# Reshaping a nanobody against carbonyl reductase

The surface this nanobody covers on a protostome carbonyl reductase is built largely from loops, with helices around them. It mixes charged side chains, exposed backbone and patches of hydrophobic residues.

Target sequence: MSSTAKKLDGRIAIVTASTDGIGFAVAKRLASDGAQVVVSSRKQKNVDAAVAKLKTEGLTVTGMVCHVGLKEDREKLIEDTVSKFGGLDILISNAAVNPVFGPVLSCPEDAWDKIFDINVKTAFLLAKSAVPHMEKRGRGSIIFISSIAGFQPFSALGAYSVSKTALLGLTKVLAQEVGHSGIRVNCIAPGVIQTKFSAMLVDNDDVRNKVLEGIPLQRIGQPDDMGGLASFLCSDDASFITGENIVAAGGAQSRL

Starting nanobody: QVQLVESGGGLVQPGGSLRLSCAASGFTISDNYMTWVRQAPGKGPEWIATIWYDGSLYYDDSTKGRFTISRDNAKNTLYLQMTSLKPEDTALYYCAKEVDEGYDDEYSYLAYRGPGTQVTVSS

In silico complex, binder last:
């Protein structure tokens, strides 16, 4: 490919839960790097707003409503993307829920089921639906968005943390199964990321200093910190990287 | 702009009842998971109950049977009906809106919350 082509030119990408936060930042960066990007969320208003916002920044993306917990929505997301663009090259599975907290032994069974249904089962089922289309293209890149909580569980977020650990294993097993088809499967495990909400928490000097004690880079991450890593992992520059769970946490909980 | 304002707290005797309200603006509560959380003096935040957008209800075991979460979609307001109150229920109570994008820290459940309303159970 010539030096004037963007690194993701010709790639067709789906990013789930991409109307805010990390998913939006990833979708924005993939589009900036030349991919045809489908943004999605379960709410039409949020999808429309995300598409409009990217348009004001000079980026054209396609919006699709998808509640990843609903089989019909998952199937339609894949089918409509392939129908509209002729294939699928990139899947970023970012959707997750965390409706409860407290000791894991206090987690209601129905809440546990919902957490695993959304955070693990739908990630698997979306990948399962995407792989045949990537095989047909002769290439593919799948990224699961996990968390440093998947490596070291957070005490008040036990069920959520376990679901994020499950994604680390899913990444490895899928990479082993689909690598022969030119499909790479990796995971990004973000650390503490700046949100509208976490700004409230870190405005307190004592809380902020406590959080920063665990972060060698001495700053809270931004959603945009994830975009470049996702784009790199999806590009040919990462052609020998698959089955890896990559922590992006400013040095928090780094490991051998 | 998402805003949540709690009300209805106060001083109540053991065994008493109280209904907390959470007025929401900037979003539709029936489109979201909504949660009640409390924080007692000297303790960390404690999850109480969640109502899903489809109406499914989840309760912490310690308050199940005594506390009831509900909503009025026309008023865009969340409620917590508390009965058989005990001194250990003394806390700051606040409501919270779901985190849509799966943020990855132990404080993600507080992404959108109000300032809270104080409940004090004392004779």
């Amino acid at each position: 490919m010539s030096s004037t082509a963007k690194k993701l030119d010709g790639r067709i990408a789906i990013v789930t839960a991409s109307t805010d936060g990390i998913g939006f930042a990833v979708a924005k960066r993939l589009a900036s790097d030349g991919a045809q990007v489908v943004v999605s969320s379960r709410k039409q208003k949020n999808v429309d707003a995300a598409v409009a916002k990217l348009k004001t920044e000079g980026l054209t993306v396609t919006g699709m409503v998808c509640h990843v917990g609903l089989k019909e929505d998952r199937e339609k997301l894949i089918e409509d993307t392939v129908s509209k663009f002729g294939g699928l090259d990139i899947l970023i599975s970012n959707a997750a829920v965390n409706p409860v907290f407290g000791p894991v032994l206090s987690c209601p069974e129905d809440a546990w089921d919902k957490i695993f249904d959304i955070n693990v089962k739908t990630a698997f089922l979306l990948a399962k639906s995407a792989v045949p289309h990537m095989e047909k293209r002769g290439r593919g890149s799948i990224i699961f968005i996990s968390s440093i909580a998947g490596f070291q569980p957070f005490s008040a977020l036990g069920a959520y943390s376990v679901s994020k650990t499950a994604l680390l294993g899913l990444t490895k097993v899928l990479a082993q199964e689909v690598g022969h088809s030119g499909i790479r499967v990796n995971c990004i495990a973000p650390g503490v990321i700046q949100t509208k909400f976490s700004a409230m928490l870190v405005d307190n000097d004592d809380v902020r200093n406590k959080v920063l004690e665990g972060i060698p880079l001495q700053r809270i991450g931004q959603p945009d910190d994830m975009g470049g890593l996702a784009s790199f992992l999806c590009s040919d520059d990462a052609s020998f990287i698959t089955g890896e769970n990559i922590v992006a946490a400013g040095g928090a909980q780094s490991r051998l | 702009q998402v805003q949540l304002v709690e009300s209805g707290g106060g001083l109540v005797q053991p065994g008493g009842s109280l209904r907390l309200s959470c007025a929401a603006s900037g979003f539709t509560i029936s489109d979201n998971y909504m949660t009640w959380v409390r924080q007692a003096p000297g303790k960390g935040p404690e999850w109480i109950a969640t109502i899903w957008y489809d109406g499914s209800l989840y309760y912490d075991d310690s308050t199940k049977g005594r506390f009831t979460i509900s909503r009025d979609n026309a008023k865009n307001t969340l409620y917590l009906q508390m009965t058989s109150l005990k001194p250990e229920d003394t806390a700051l109570y606040y409501c919270a809106k779901e985190v849509d994008e799966g943020y990855d820290d132990e404080y993600s459940y507080l992404a959108y919350r109000g300032p809270g309303t104080q409940v004090t159970v004392s004779s």

All structures and outcomes here are computed rather than measured, with each change in binding reflecting how a structure prediction rates that variant's interface. Residues are numbered sequentially along each chain, without an antibody numbering scheme. Every candidate makes one or more substitutions in the nanobody, starting from the best design so far, and is compared with that design.

1. What does Y53K do in CDR2, where the tyrosine rests against the target's R42 and hydrogen-bonds to its H67? Computed binding goes down, and the starting design stays. The lysine finds no lasting partner, and the nanobody shifts, losing the hydrogen bond from its D31 backbone to target R42. A positive charge is probably a poor replacement for a ring beside that arginine.

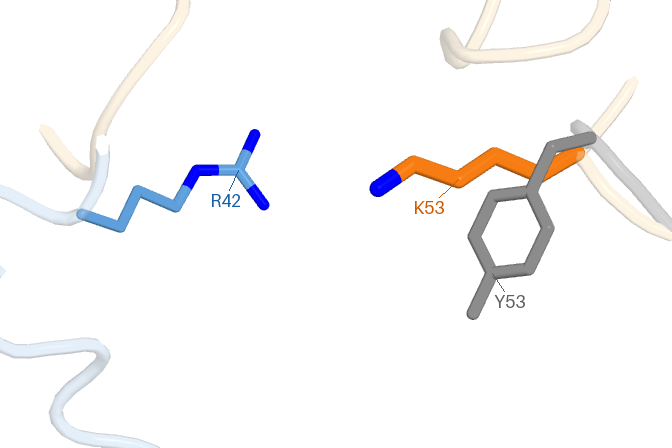
Y53K near target R42, with the old binder laid onto the new pose, the old side chain in gray, the new one in orange and the target in blue. The close-ups each come from a single predicted structure, whose polar contacts are dashed; some don't hold up in repeat predictions, and the text doesn't count them.

2. The CDR3 glutamate E101 touches target A17, so how does E101I fare? It is predicted to destabilize the complex severely and is dropped. The nanobody can no longer be placed reliably, which suggests that the glutamate's charge or shape matters more than its modest contact implies.

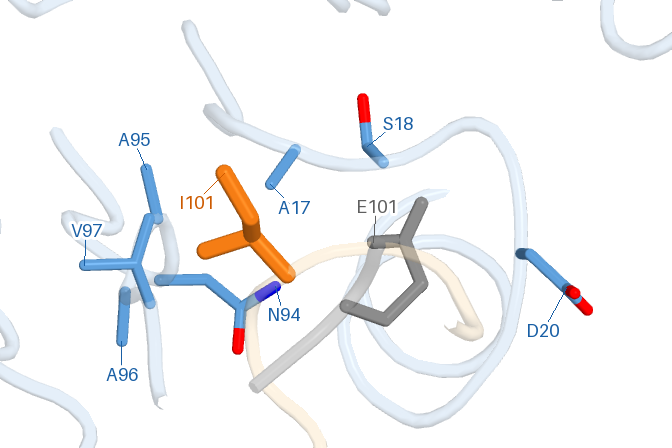
E101I among target residues A17, S18, D20 and N94 to V97.

3. What happens when Y58K and Y103T together replace tyrosines that lie against the target's D110 and A111 and its G21 and T195, respectively? This candidate is expected to be a much weaker binder, and neither substitution is kept. No dependable binding arrangement emerges, and the pair alone cannot show which change is responsible.

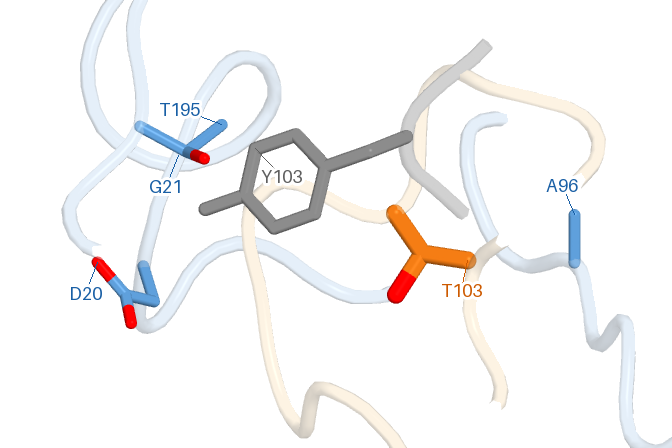
Y103T, with the variant laid onto the earlier design's pose, near target D20, G21, A96 and T195.

4. What about Y58K alone, replacing the CDR2 ring that covers target D110 and A111? Computed binding falls steeply, leaving the nanobody's position uncertain, so the tyrosine stays. Lysine could in principle pair with the aspartate, but the ring's broad surface seems to matter more. This substitution is enough to account for the previous result, leaving the effect of Y103T unknown.

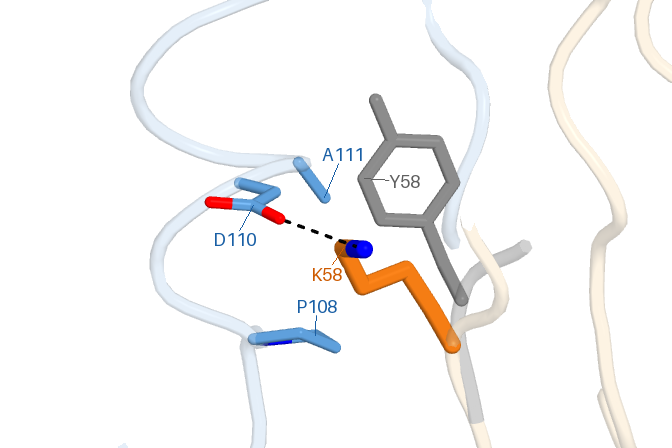
Y58K beside target P108, D110 and A111.

5. How does the complex respond to A111I, which enlarges a CDR3 alanine lying against target F197? Predicted affinity is about the same, and the alanine is retained. The nanobody shifts, and the isoleucine only grazes target S198, M200 and L201, so its extra bulk apparently finds no snug place.

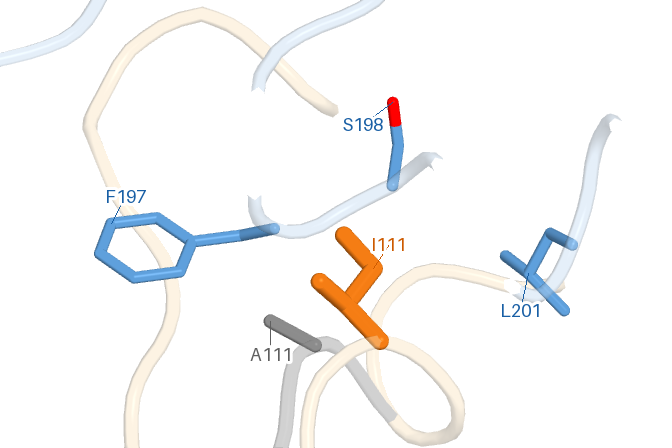
A111I near target F197, S198 and L201.

6. In CDR1, Y33 sits on the target's V97 and P99, so what follows from Y33R? The substitution is expected to reduce affinity sharply and is discarded. There is no trustworthy bound structure to inspect, but a charged group plausibly suits this nonpolar patch much less than an aromatic ring does.

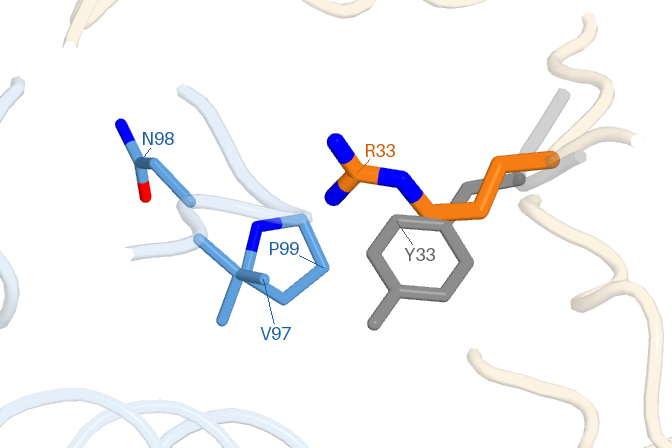
Y33R next to target V97, N98 and P99.

7. Does Y112R matter at the end of CDR3, where the tyrosine leans on target K196? Computed binding hardly moves, and the substitution is not carried forward. The arginine settles against target F197 instead, while nanobody Y103 picks up target I22, perhaps making an even trade.

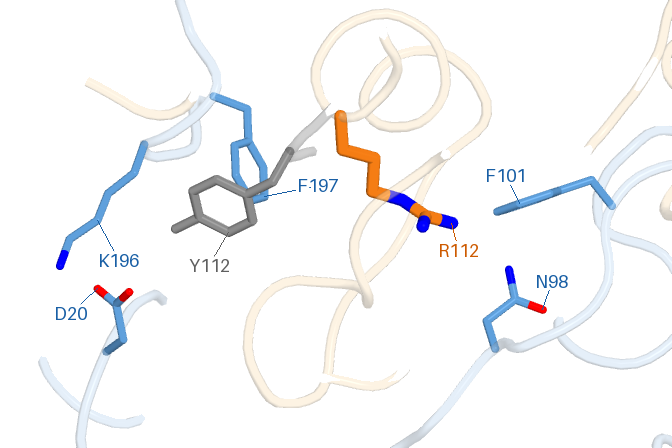
Y112R with target residues including K196 and F197.

8. What comes of D31E, lengthening a CDR1 aspartate that touches target K43 and hydrogen-bonds through its backbone to target R42? The complex is predicted to be about as stable as before, so the starting design remains the best so far. Glutamate loses the K43 contact but keeps the backbone bond and the negative charge, which may be why little changes.

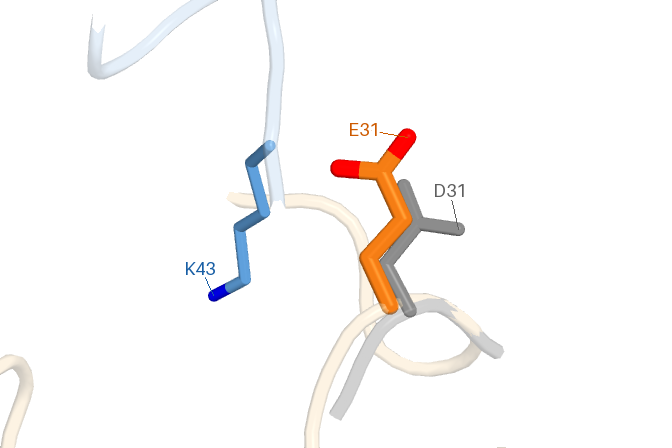
D31E beside target K43.

9. What is the effect of E106L in CDR3, where the glutamate lies against the target's F154 and L157? Computed binding goes up, and this becomes the best design so far. The leucine nestles against target F154 and V192. These hydrophobic neighbours offer a carboxylate no compensation for shedding water, so a nonpolar side chain is probably the better match.

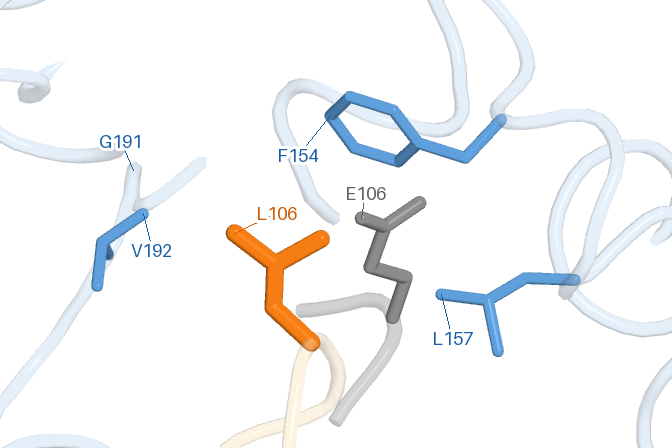
E106L among target F154, L157, G191 and V192.

10. How do W52F and L110F work together, given that the tryptophan contacts target V97, P99 and K114 and the leucine contacts target M200? The pair is predicted to stabilize the complex, and both join E106L. Nanobody F52 keeps the tryptophan's partners, F110 and L106 reach target F101, and nanobody Y109 gains a hydrogen bond to the backbone of target P99. A closer fit around this target loop may explain the gain, though neither substitution can be credited separately.

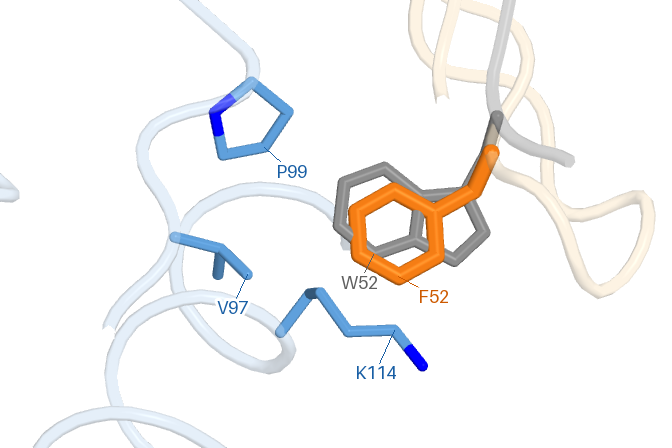
W52F against target V97, P99 and K114.

11. Nanobody D31 still meets target R42 and K43, while nanobody E101 now touches target A17, T19 and D20 and hydrogen-bonds to T19, S41 and the S18 backbone. What do D31Y and E101M do together? They are expected to reduce affinity greatly, and both are rejected. The prediction settles on no convincing complex. Methionine cannot reproduce the glutamate's hydrogen bonds, a reason that also fits E101I, but D31Y may contribute too.

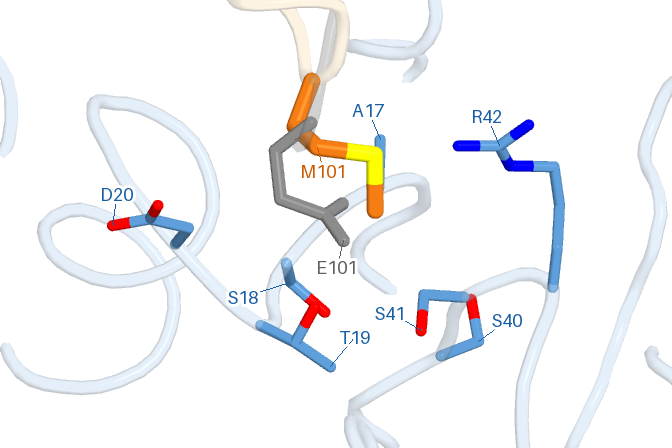
E101M near target A17 to D20 and S40 to R42.

12. By now the CDR3 aspartate D104 only brushes target Y160 and I193, so what does D104N change? The candidate is expected to be a stronger binder and becomes the best design so far. The asparagine lies against target I22 and hydrogen-bonds to its backbone and to target N94. Nearby, nanobody E101 and Y103 gain contacts with target A96, although nanobody D100 loses its salt bridge to target K43. A neutral amide can donate as well as accept hydrogen bonds and is easier to bury, which likely helps here.

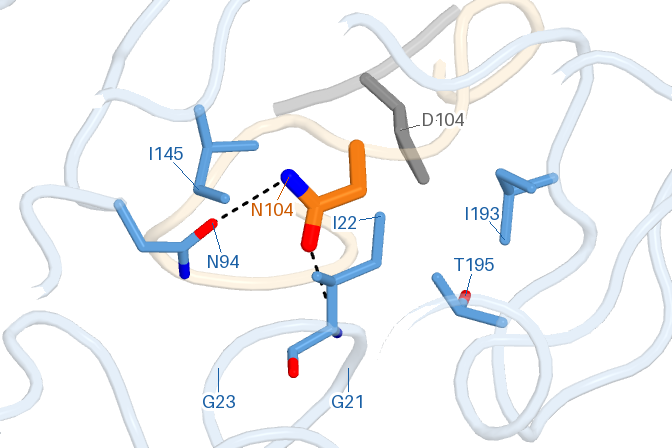
D104N with target residues including G21, I22, G23 and N94.

13. What difference does a hydroxyl make in F52Y, where the phenylalanine contacts target V97, P99 and K114? Computed binding drops a long way, and phenylalanine is kept. The tyrosine holds on only to K114, and the nanobody shifts, pulling its Y33 from target N98 and its V37 from target F101. Since the larger tryptophan also fits here, the trouble is more likely the polar group at the ring's tip than overall size.

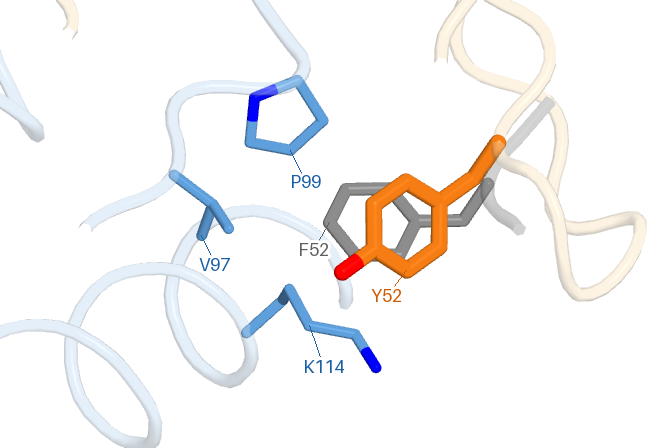
F52Y beside target V97, P99 and K114.

14. How does Y107I play out in CDR3, where the tyrosine now rests among target V192, L201 and V211? It is predicted to destabilize the complex markedly and is set aside. Isoleucine keeps V192 but otherwise meets target S198 and V202. Despite new contacts elsewhere, framework residues V37 and P45 lose target F101. The long aromatic side chain may help seat the whole nanobody in a way that a short, branched one cannot.

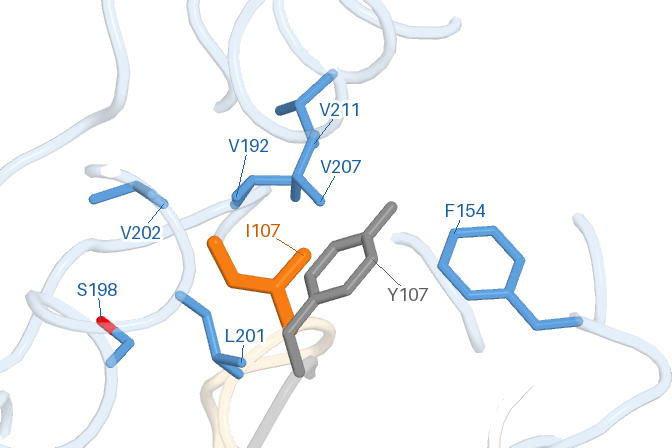
Y107I with target residues including V192, S198, L201, V202 and V211.

15. Nanobody Y103 now lies against target A96, N98 and Y160, hydrogen-bonding to N98 and, through its backbone, to Y160. What does Y103V bring? A much weaker binder is expected, so the tyrosine remains. Valine touches target A96 and V97 and makes backbone hydrogen bonds, but the N98 bond disappears, as do those from nanobody E101 to target S41 and from nanobody N104 to target I22. The tyrosine probably braces this stretch of CDR3.

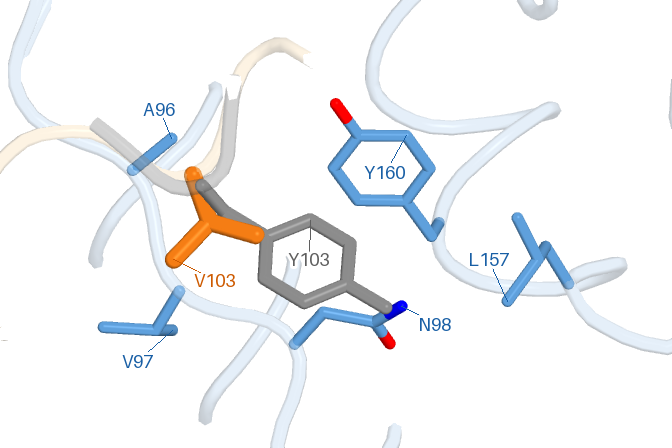
Y103V among target A96, V97, N98, L157 and Y160.

The best design overall is candidate 12, which carries W52F, D104N, E106L and L110F. Its computed binding is far better than the starting nanobody's, and its interface is predicted with confidence.

Final sequence: QVQLVESGGGLVQPGGSLRLSCAASGFTISDNYMTWVRQAPGKGPEWIATIFYDGSLYYDDSTKGRFTISRDNAKNTLYLQMTSLKPEDTALYYCAKEVDEGYNDLYSYFAYRGPGTQVTVSS

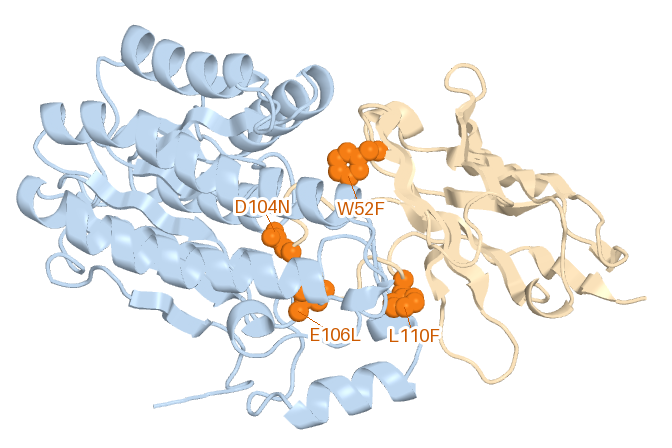
The whole final complex, with the target in pale blue, the nanobody in pale orange and the side chains that differ from the start as orange spheres.

For this target, the predictions favor a binder that wraps the target loop from V97 to F101 in aromatic and other nonpolar side chains. Nanobody Y33, F52, Y58 and Y109 do this alongside framework V37, P45 and W47. Phenylalanines at binder positions 52 and 110 are favored as a pair, with F110 resting on target M200 in the final model.

In CDR3, the predictions favor glutamate at 101 for target S41 and R42, tyrosine at 103 for target N98 and Y160, and a neutral amide at 104 for target I22 and N94. Leucine at 106 and tyrosine at 107 suit the hydrophobic surface around target F154, L157 and V192. Binder positions 31, 111 and 112 tolerate the single substitutions tried, without predicted gain. The changes to avoid are positive charges in place of the tyrosines at 33, 53 and 58, a hydrophobic residue at 101, a ring hydroxyl at 52, and short, branched side chains at 103 or 107.